User: What surface does this minibinder cover? Its target is a response regulatory domain-containing protein from an Omnitrophica bacterium.

Target: MAIQYPKKILIVDDEEDVLIPLGNILRRANYIVSTTTSGEEAIKLAKANHPDLVILDIVLPGLDGGSVADMLSNDPATAHTPILFLTGILSKEEELQSKKEGGKKSGKHFMMAKPVSAEDLQEMLRKIIP

Starting binder: QSLEEIVELVADLFPDEDEELRELLREFLRDFPDDKAVFFVFKKIRRKAERLRREGVPDDEILRFLLRLLRSARRIFREFKKDD

In silico complex, binder last:
């Protein structure tokens, strides 16, 4: 019997009221989810836990998301880890009014710059970490 | 929405200390003129600023914080700007 281990996602956002529901959405989709509010802690966690993907808030204060992405990309231990920049997740009411949107790609970096549905996020994740 | 309306999503928080912030916001919009994503980023930045103000953070600290957030977000957006 071959068992595929679930993919690991690290989510970085300074707001717990974003991390908790986003983490729950991804855990229900069978991802192993770690969260942090700090860019500096994100780098430590990425080195320690070797996530399959790092999701970064576009407007992360402190050590900003661009700097986190640069540091991860410049370290051989984490340089192959894809990074998704994200603004947020639509509520179910907002999904009724939304158009399907894809993300953008630049090398190992991806961006969904406007808020997206949980389904569109999961579709993007399947493309990044099949 | 006009460019100046989008600028005012953030700039009206700091009517007396606005020129550096306003110029950065305009530069961001000039770099990405047809990108509704910038509108959502500005809304998110405003929400963070309002939260800090409710927590009692002084306006000059909030302003410095916003300028850093704007510079960081603009840098991220530039990475995905097509330059073929």
């Amino acid at each position: 019997m071959a068992i595929q281990y679930p993919k690991k996602i690290l989510i970085v956002d300074d707001e717990e009221d974003v991390l908790i529901p986003l983490g729950n959405i991804l855990r229900r989709a069978n991802y192993i989810v770690s969260t942090t509010t700090s860019g500096e802690e994100a780098i430590k966690l990425a080195k320690a836990n070797h996530p399959d993907l790092v999701i970064l808030d576009i407007v992360l204060p402190g050590l900003d998301g661009g700097s986190v992405a640069d540091m991860l990309s410049n370290d051989p231990a984490t340089a192959h880890t894809p990074i998704l920049f994200l603004t947020g997740i639509l509520s179910k009411e907002e999904e009724l009014q939304s158009k399907k949107e894809g993300g953008k790609k630049s090398g190992k970096h991806f961006m969904m710059a406007k808020p997206v549905s949980a389904e569109d996020l999961q579709e993007m994740l399947r493309k990044i970490i099949p | 929405q006009s460019l100046e309306e989008i600028v005012e999503l953030v700039a009206d928080l700091f009517p007396d200390e606005d020129e550096e912030l306003r110029e950065l916001l305009r530069e961001f919009l000039r770099d990405f003129p047809d990108d509704k994503a910038v509108f959502f980023v500005f809304k998110k930045i405003r929400r963070k600023a309002e939260r800090l103000r409710r927590e009692g953070v002084p306006d000059d600290e909030i302003l410095r914080f916003l300028l850093r957030l704007l510079r960081s977000a603009r840098r991220i957006f530039r990475e995905f700007k097509k330059d073929d």

Expert: The binder's third helix lies across the target's acidic D13, D14, E15 and D57 and neighboring V59. Its fourth covers the target's hydrophobic I58, F85 and M111, reaching S106 and H109. All structures and binding changes here are computed from modelled interfaces, not measured.

User: Does it bind better with A37Q+R75Y+F77M?

Expert: Binder A37 touches target A113, R75 pairs with target D64 and D70, and F77 rests against target I58, M111 and A113. With these replacements, predicted binding is far worse. No reliable pose emerges, so the damage cannot be traced to any one of them.

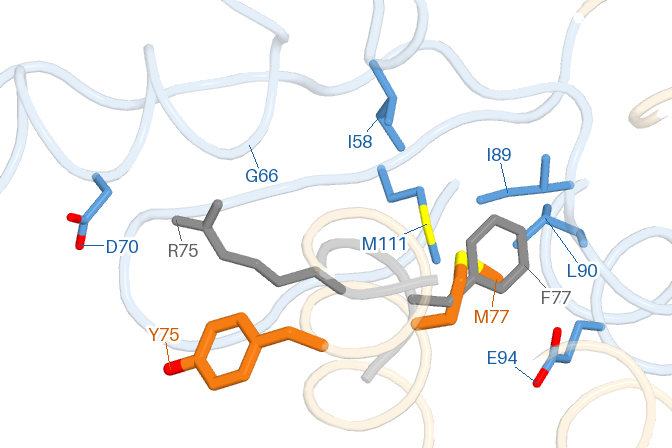
F77M and R75Y near target I58, D70 and M111, with old side chains gray, new ones orange and target residues blue. These views use one predicted model apiece and draw its polar contacts as dashes; the discussion ignores those that don't recur across predictions.

User: Say we engineer in R47Y+I76F+F80M. Gain, loss, or no real change?

Expert: Binder R47 pairs with target E15, I76 contacts target I58 and F85, and F80 nestles among target F85, K104–S106 and H109–M111. The prediction is a large loss, with no dependable pose. Removing a charge while reshaping hydrophobic contacts may disrupt too much.

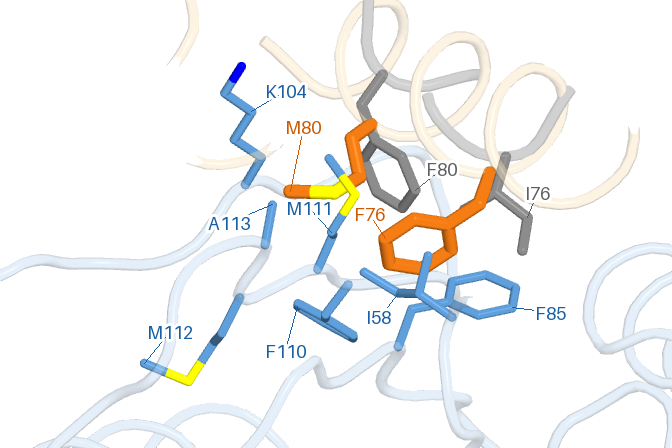
F80M and I76F, overlaid on the earlier pose, near target I58, F85 and M111.

User: After D83S, how well does it bind?

Expert: Binder D83 has no stable target contact, and the variant is expected to bind about as well as before. Serine only grazes target K105, suggesting a peripheral position.

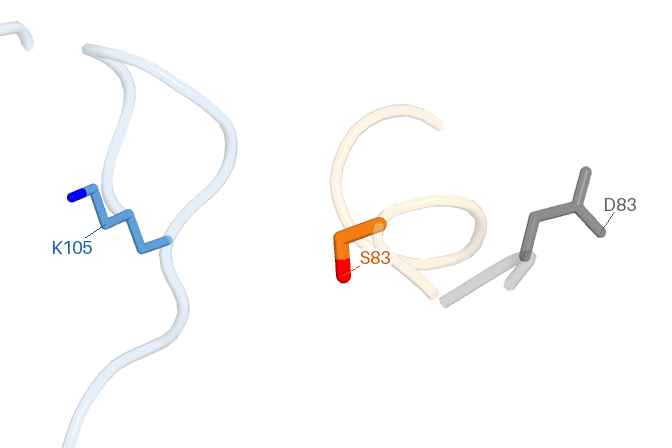
D83S beside target K105, with the old binder overlaid on the new pose.

User: Imagine changing only F40A. How does affinity compare?

Expert: Binder F40 lies against target K114 and P115. Predicted affinity is roughly unchanged. Alanine still reaches P115, so the ring seems dispensable. The starting design remains the current lead.

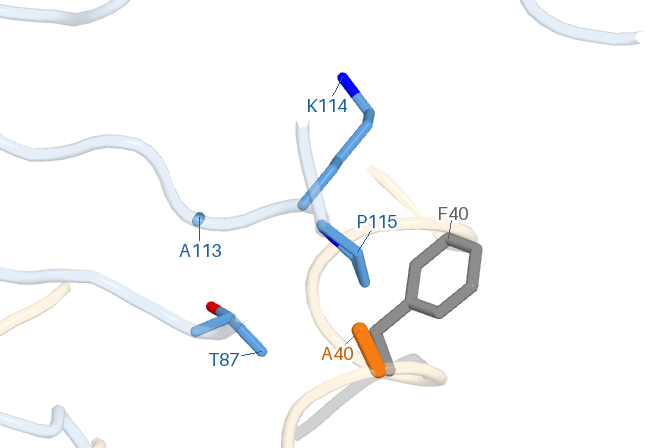
F40A near target K114 and P115.

User: Does D35N+F40M+F80L improve binding?

Expert: Binder D35 has no regular partner, F40 touches target K114 and P115, and F80 fills the pocket beside target F85. Predicted binding is far worse. The pose shifts: N35 stays unengaged, M40 meets target G88 and I89, and L80 touches only target F110–M112. Poorer pocket filling is plausible, though not isolated here.

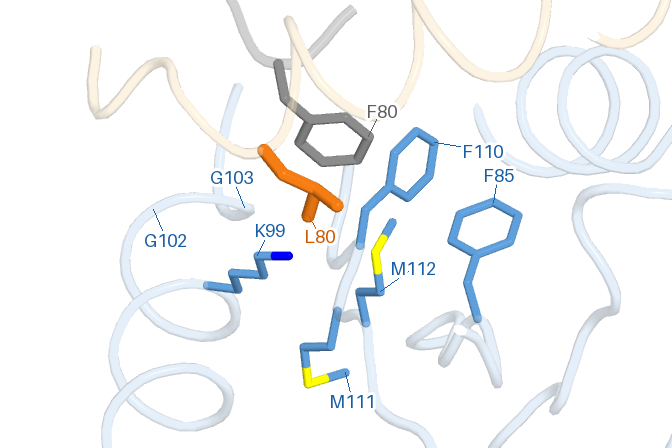
F80L near target F85, F110, M111 and M112.

User: Say we introduce S72L. Gain, loss, or neither?

Expert: Binder S72 hydrogen-bonds to target D64. A large loss is predicted. Leucine touches D64 but cannot make that bond, and binder R75, L69 and I76 lose contact with target D64, P61 and I58, respectively. This spot apparently suits something small and polar.

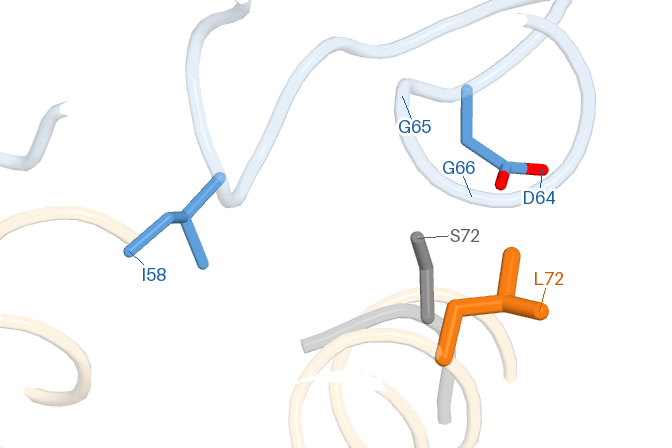
S72L near target I58, D64 and G66.

User: How well does it bind after A37Y+F39L+F40G?

Expert: Binder A37 touches only target A113, F39 has no consistent partner, and F40 meets target K114 and P115. The variant is predicted to bind better and becomes the current lead.

Y37 spreads over target T87, K104 and M111–A113 and hydrogen-bonds to target S98. L39 meets target E94, while G40 makes a backbone-to-backbone hydrogen bond with target G88. Binder K36 and K43 gain salt bridges to target E101 and E94, although some contacts elsewhere disappear. Removing bulk at 40 may let the helix approach while tyrosine fills open space, but the credit belongs to the combination.

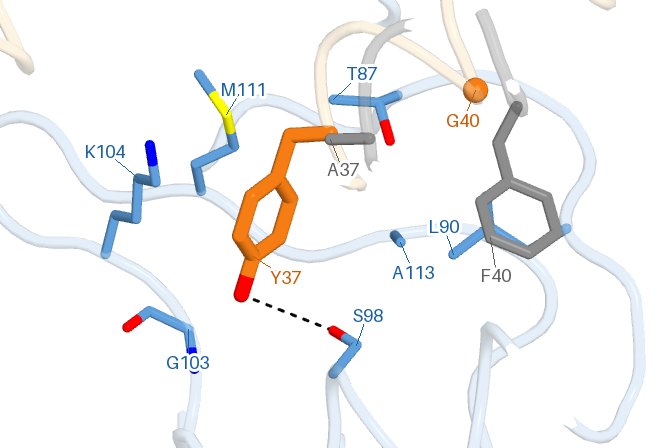
A37Y and F40G near target T87, S98, K104 and M111.

User: Imagine the current lead with just I45Q. How does affinity compare?

Expert: Binder I45 sits against target V59. Predicted affinity is much lower. Glutamine still touches V59, but its polar amide probably suits that hydrophobic neighbor poorly. Binder D35 and K36 also lose their salt bridges.

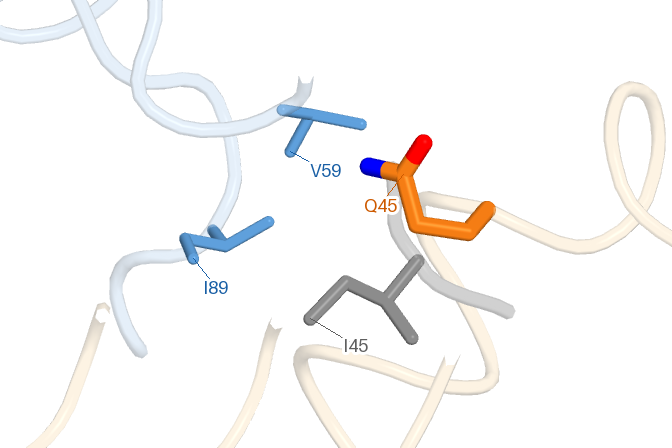
I45Q near target V59 and I89.

User: Is binding better with Q1E+R47Q+I76F?

Expert: Binder Q1 brushes target E94, R47 engages target E15 and I89, and I76 contacts target I58, G66 and F85. Computed binding is far worse. E1 still brushes E94, Q47 keeps I89 but loses the salt bridge, and F76 trades target G66 for M111. The missing charge or bulkier ring could be responsible.

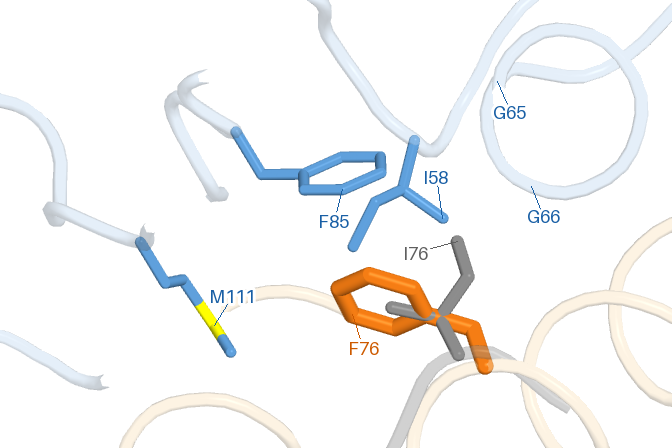
I76F near target I58, F85 and M111.

User: Say we make F80N. Does binding rise, fall or hold?

Expert: Binder F80 occupies the target pocket lined by F85, K104–S106 and H109–M111. Predicted binding falls sharply. Asparagine hydrogen-bonds to the backbone of target K108 and H109 but abandons most of the pocket. Those bonds apparently cannot replace a buried aromatic ring.

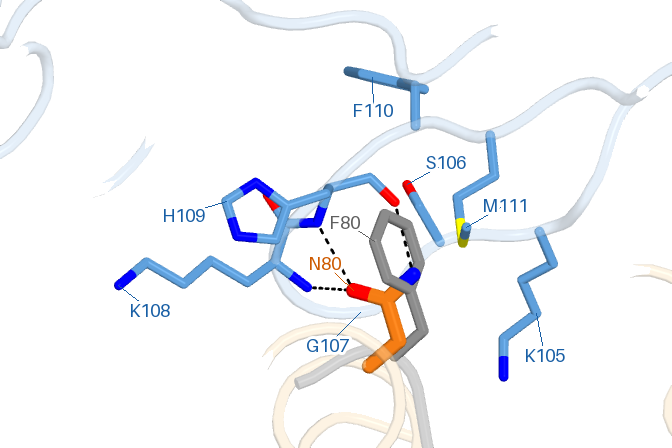
F80N near target K108, H109 and F110.

User: After D35K+R47V+F80W, how does it fare?

Expert: Binder D35 now pairs with target K104, R47 pairs with target E15, and F80 holds its pocket. The variant is expected to bind far less well and has no trustworthy pose. Both charge pairings are disrupted and tryptophan may be oversized, but these effects cannot be separated.

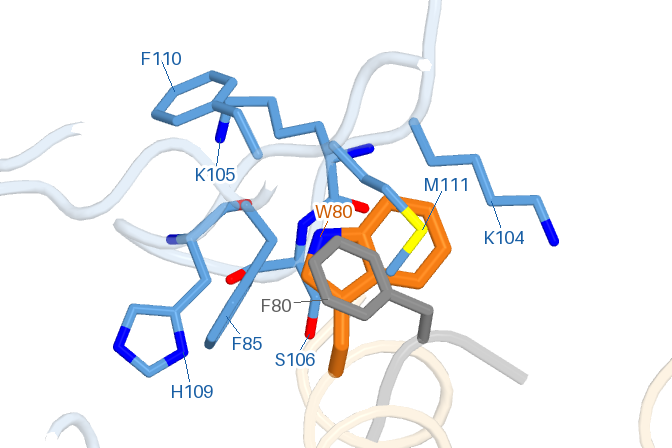
F80W, overlaid on the earlier pose, near target F85, H109 and M111.

User: Imagine K44R as the only difference. What happens to affinity?

Expert: Binder K44 forms salt bridges with target D13, D14, E15 and D57, hydrogen-bonds to target V59's backbone, and lies near the target's positive K114. Modelled affinity is lower with arginine. It keeps those bridges and touches target G88, but loses the backbone bond and remains near K114, while binder R47 loses target E15. The larger positive group may fit awkwardly.

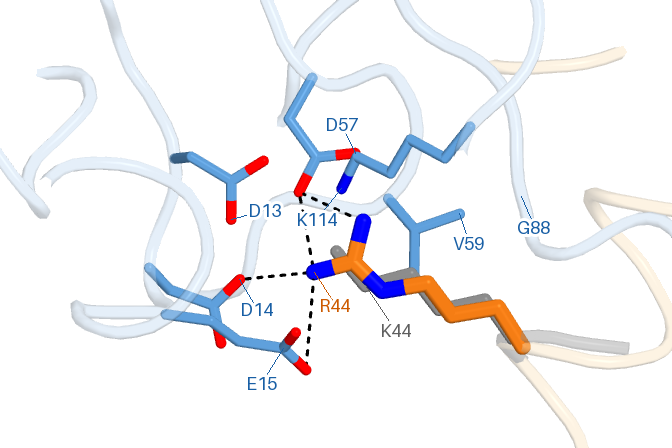
K44R among target D13, D14, E15, D57 and K114.

User: Does it bind better with D34G+K36L+L69S?

Expert: Binder D34 has no lasting contact, K36 engages target Q97, S98 and E101, and L69 skims target V59, L60 and D64. Predicted binding is about the same, so the current lead stays. G34 remains free, S69 skims V59, and L36 lies along target E94, Q97 and S98, perhaps offsetting the lost salt bridge to E101.

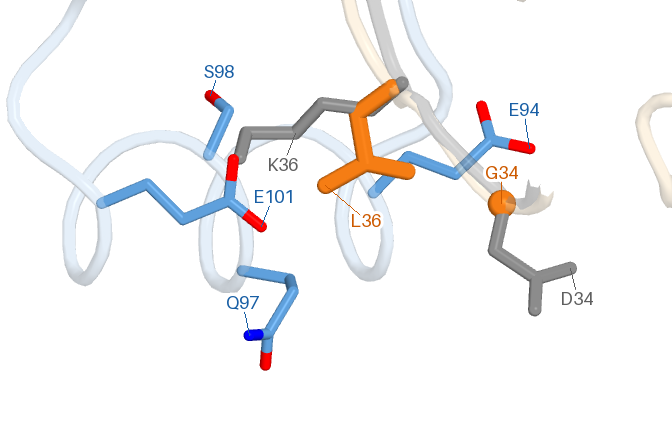
K36L and D34G with target E94, Q97, S98 and E101.

User: Say we engineer in I76A. Gain, loss, or no real change?

Expert: Binder I76 fits against target I58, G66 and F85. The prediction is a large loss, without a convincing pose. Alanine is probably too short to fill this hydrophobic space.

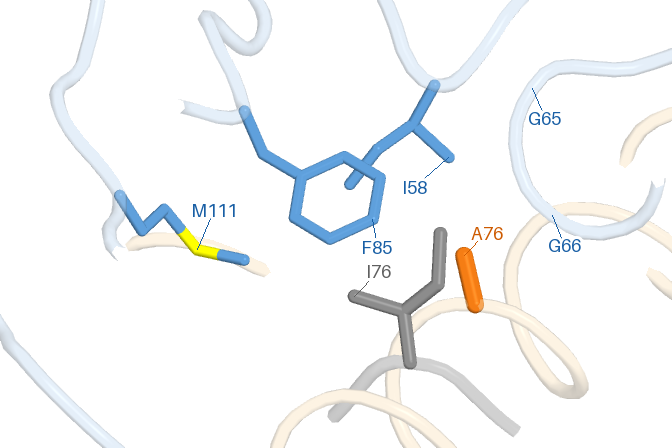
I76A near target I58, G66 and F85.

User: How well does it bind after R47K+F77M+F80M?

Expert: Binder R47 contacts target E15 and I89, F77 covers target I58 and M111, and F80 reaches target F85 in the pocket. Expected binding is much weaker. K47 preserves arginine's contacts, but M77 loses I58 and M80 loses F85. That suggests the missing rings matter, without proving it.

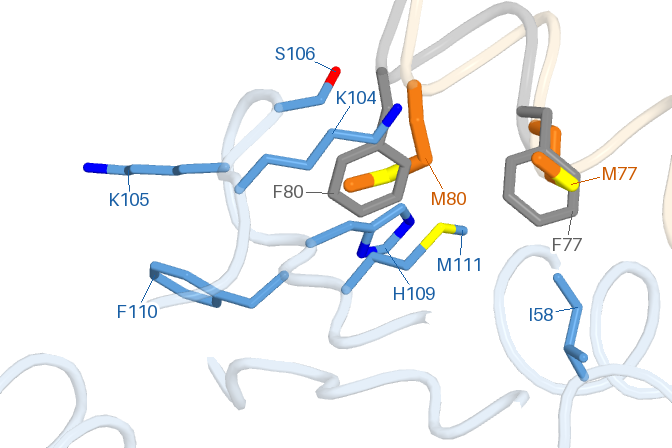
F80M and F77M near target I58, H109 and M111.

User: Imagine a variant differing only by D35E+R68Q+D84L. How does affinity compare?

Expert: Binder D35 pairs with target K104, R68 hydrogen-bonds to target G62's backbone, and D84 has no regular partner. Predicted affinity is much lower. E35 loses the salt bridge, yet Q68 keeps its bond and adds one to target D64, and L84 meets K104. These mixed changes do not readily explain so large a drop.

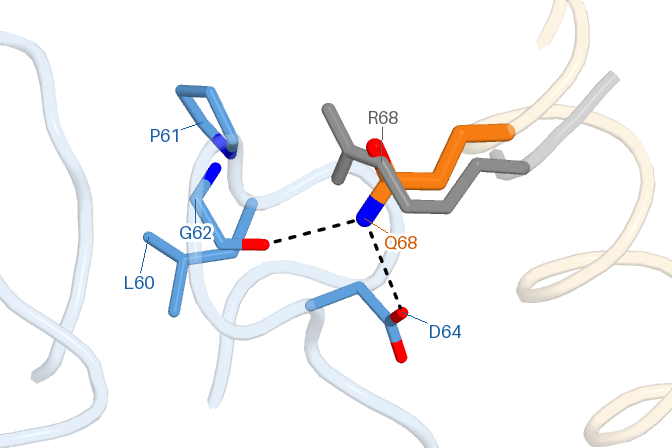
R68Q near target G62 and D64.

User: Does it bind better with K44D?

Expert: Binder K44 pairs with the target's acidic cluster while sitting close to target K114. Predicted binding is better, making this variant the current lead. D44 forms a salt bridge with K114 and touches target V59 and G88, while binder K48 picks up target D57 and V59's backbone. Turning repulsion from K114 into attraction may outweigh aspartate's closeness to target E15 and D57, especially with K48 serving those acids.

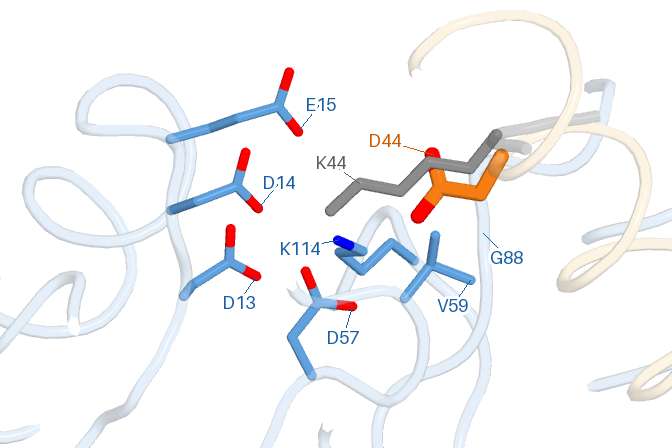
K44D among target E15, D57, V59 and K114.

User: Which design is best overall, and what does this target want?

Expert: The best predicted binder carries A37Y+F39L+F40G+K44D and has a confidently modelled interface: QSLEEIVELVADLFPDEDEELRELLREFLRDFPDDKYVLGVFKDIRRKAERLRREGVPDDEILRFLLRLLRSARRIFREFKKDD

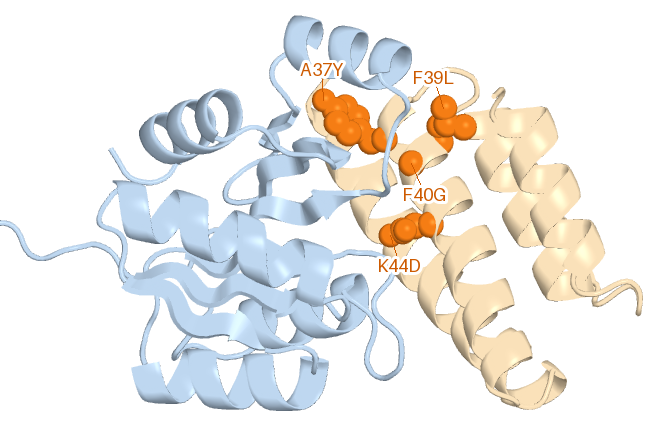
The final complex, with the target pale blue, the binder pale orange and side chains differing from the start as orange spheres.

The predictions favor well-fitted hydrophobic side chains on the binder: I45 against target V59, I76 against target G66 and F85, and F80 in the pocket by target F85 and H109–M111. Binder F77 probably helps too, though it changes only in combinations. Small, polar S72 suits target D64.

On the binder's third helix, they favor Y37, L39 and G40 together, and aspartate at 44 facing target K114, with positive R47, K48 and R51 addressing the target's acids. Binder position 83 appears tolerant, as do 34, 36 and 69 when changed together.

They disfavor polar replacements at binder positions 45 and 80, a truncated side chain at 76, leucine at 72 and arginine at 44. Every combination that enlarges I76 or replaces F80 also has much weaker predicted binding, suggesting that shape matters here as well as hydrophobicity.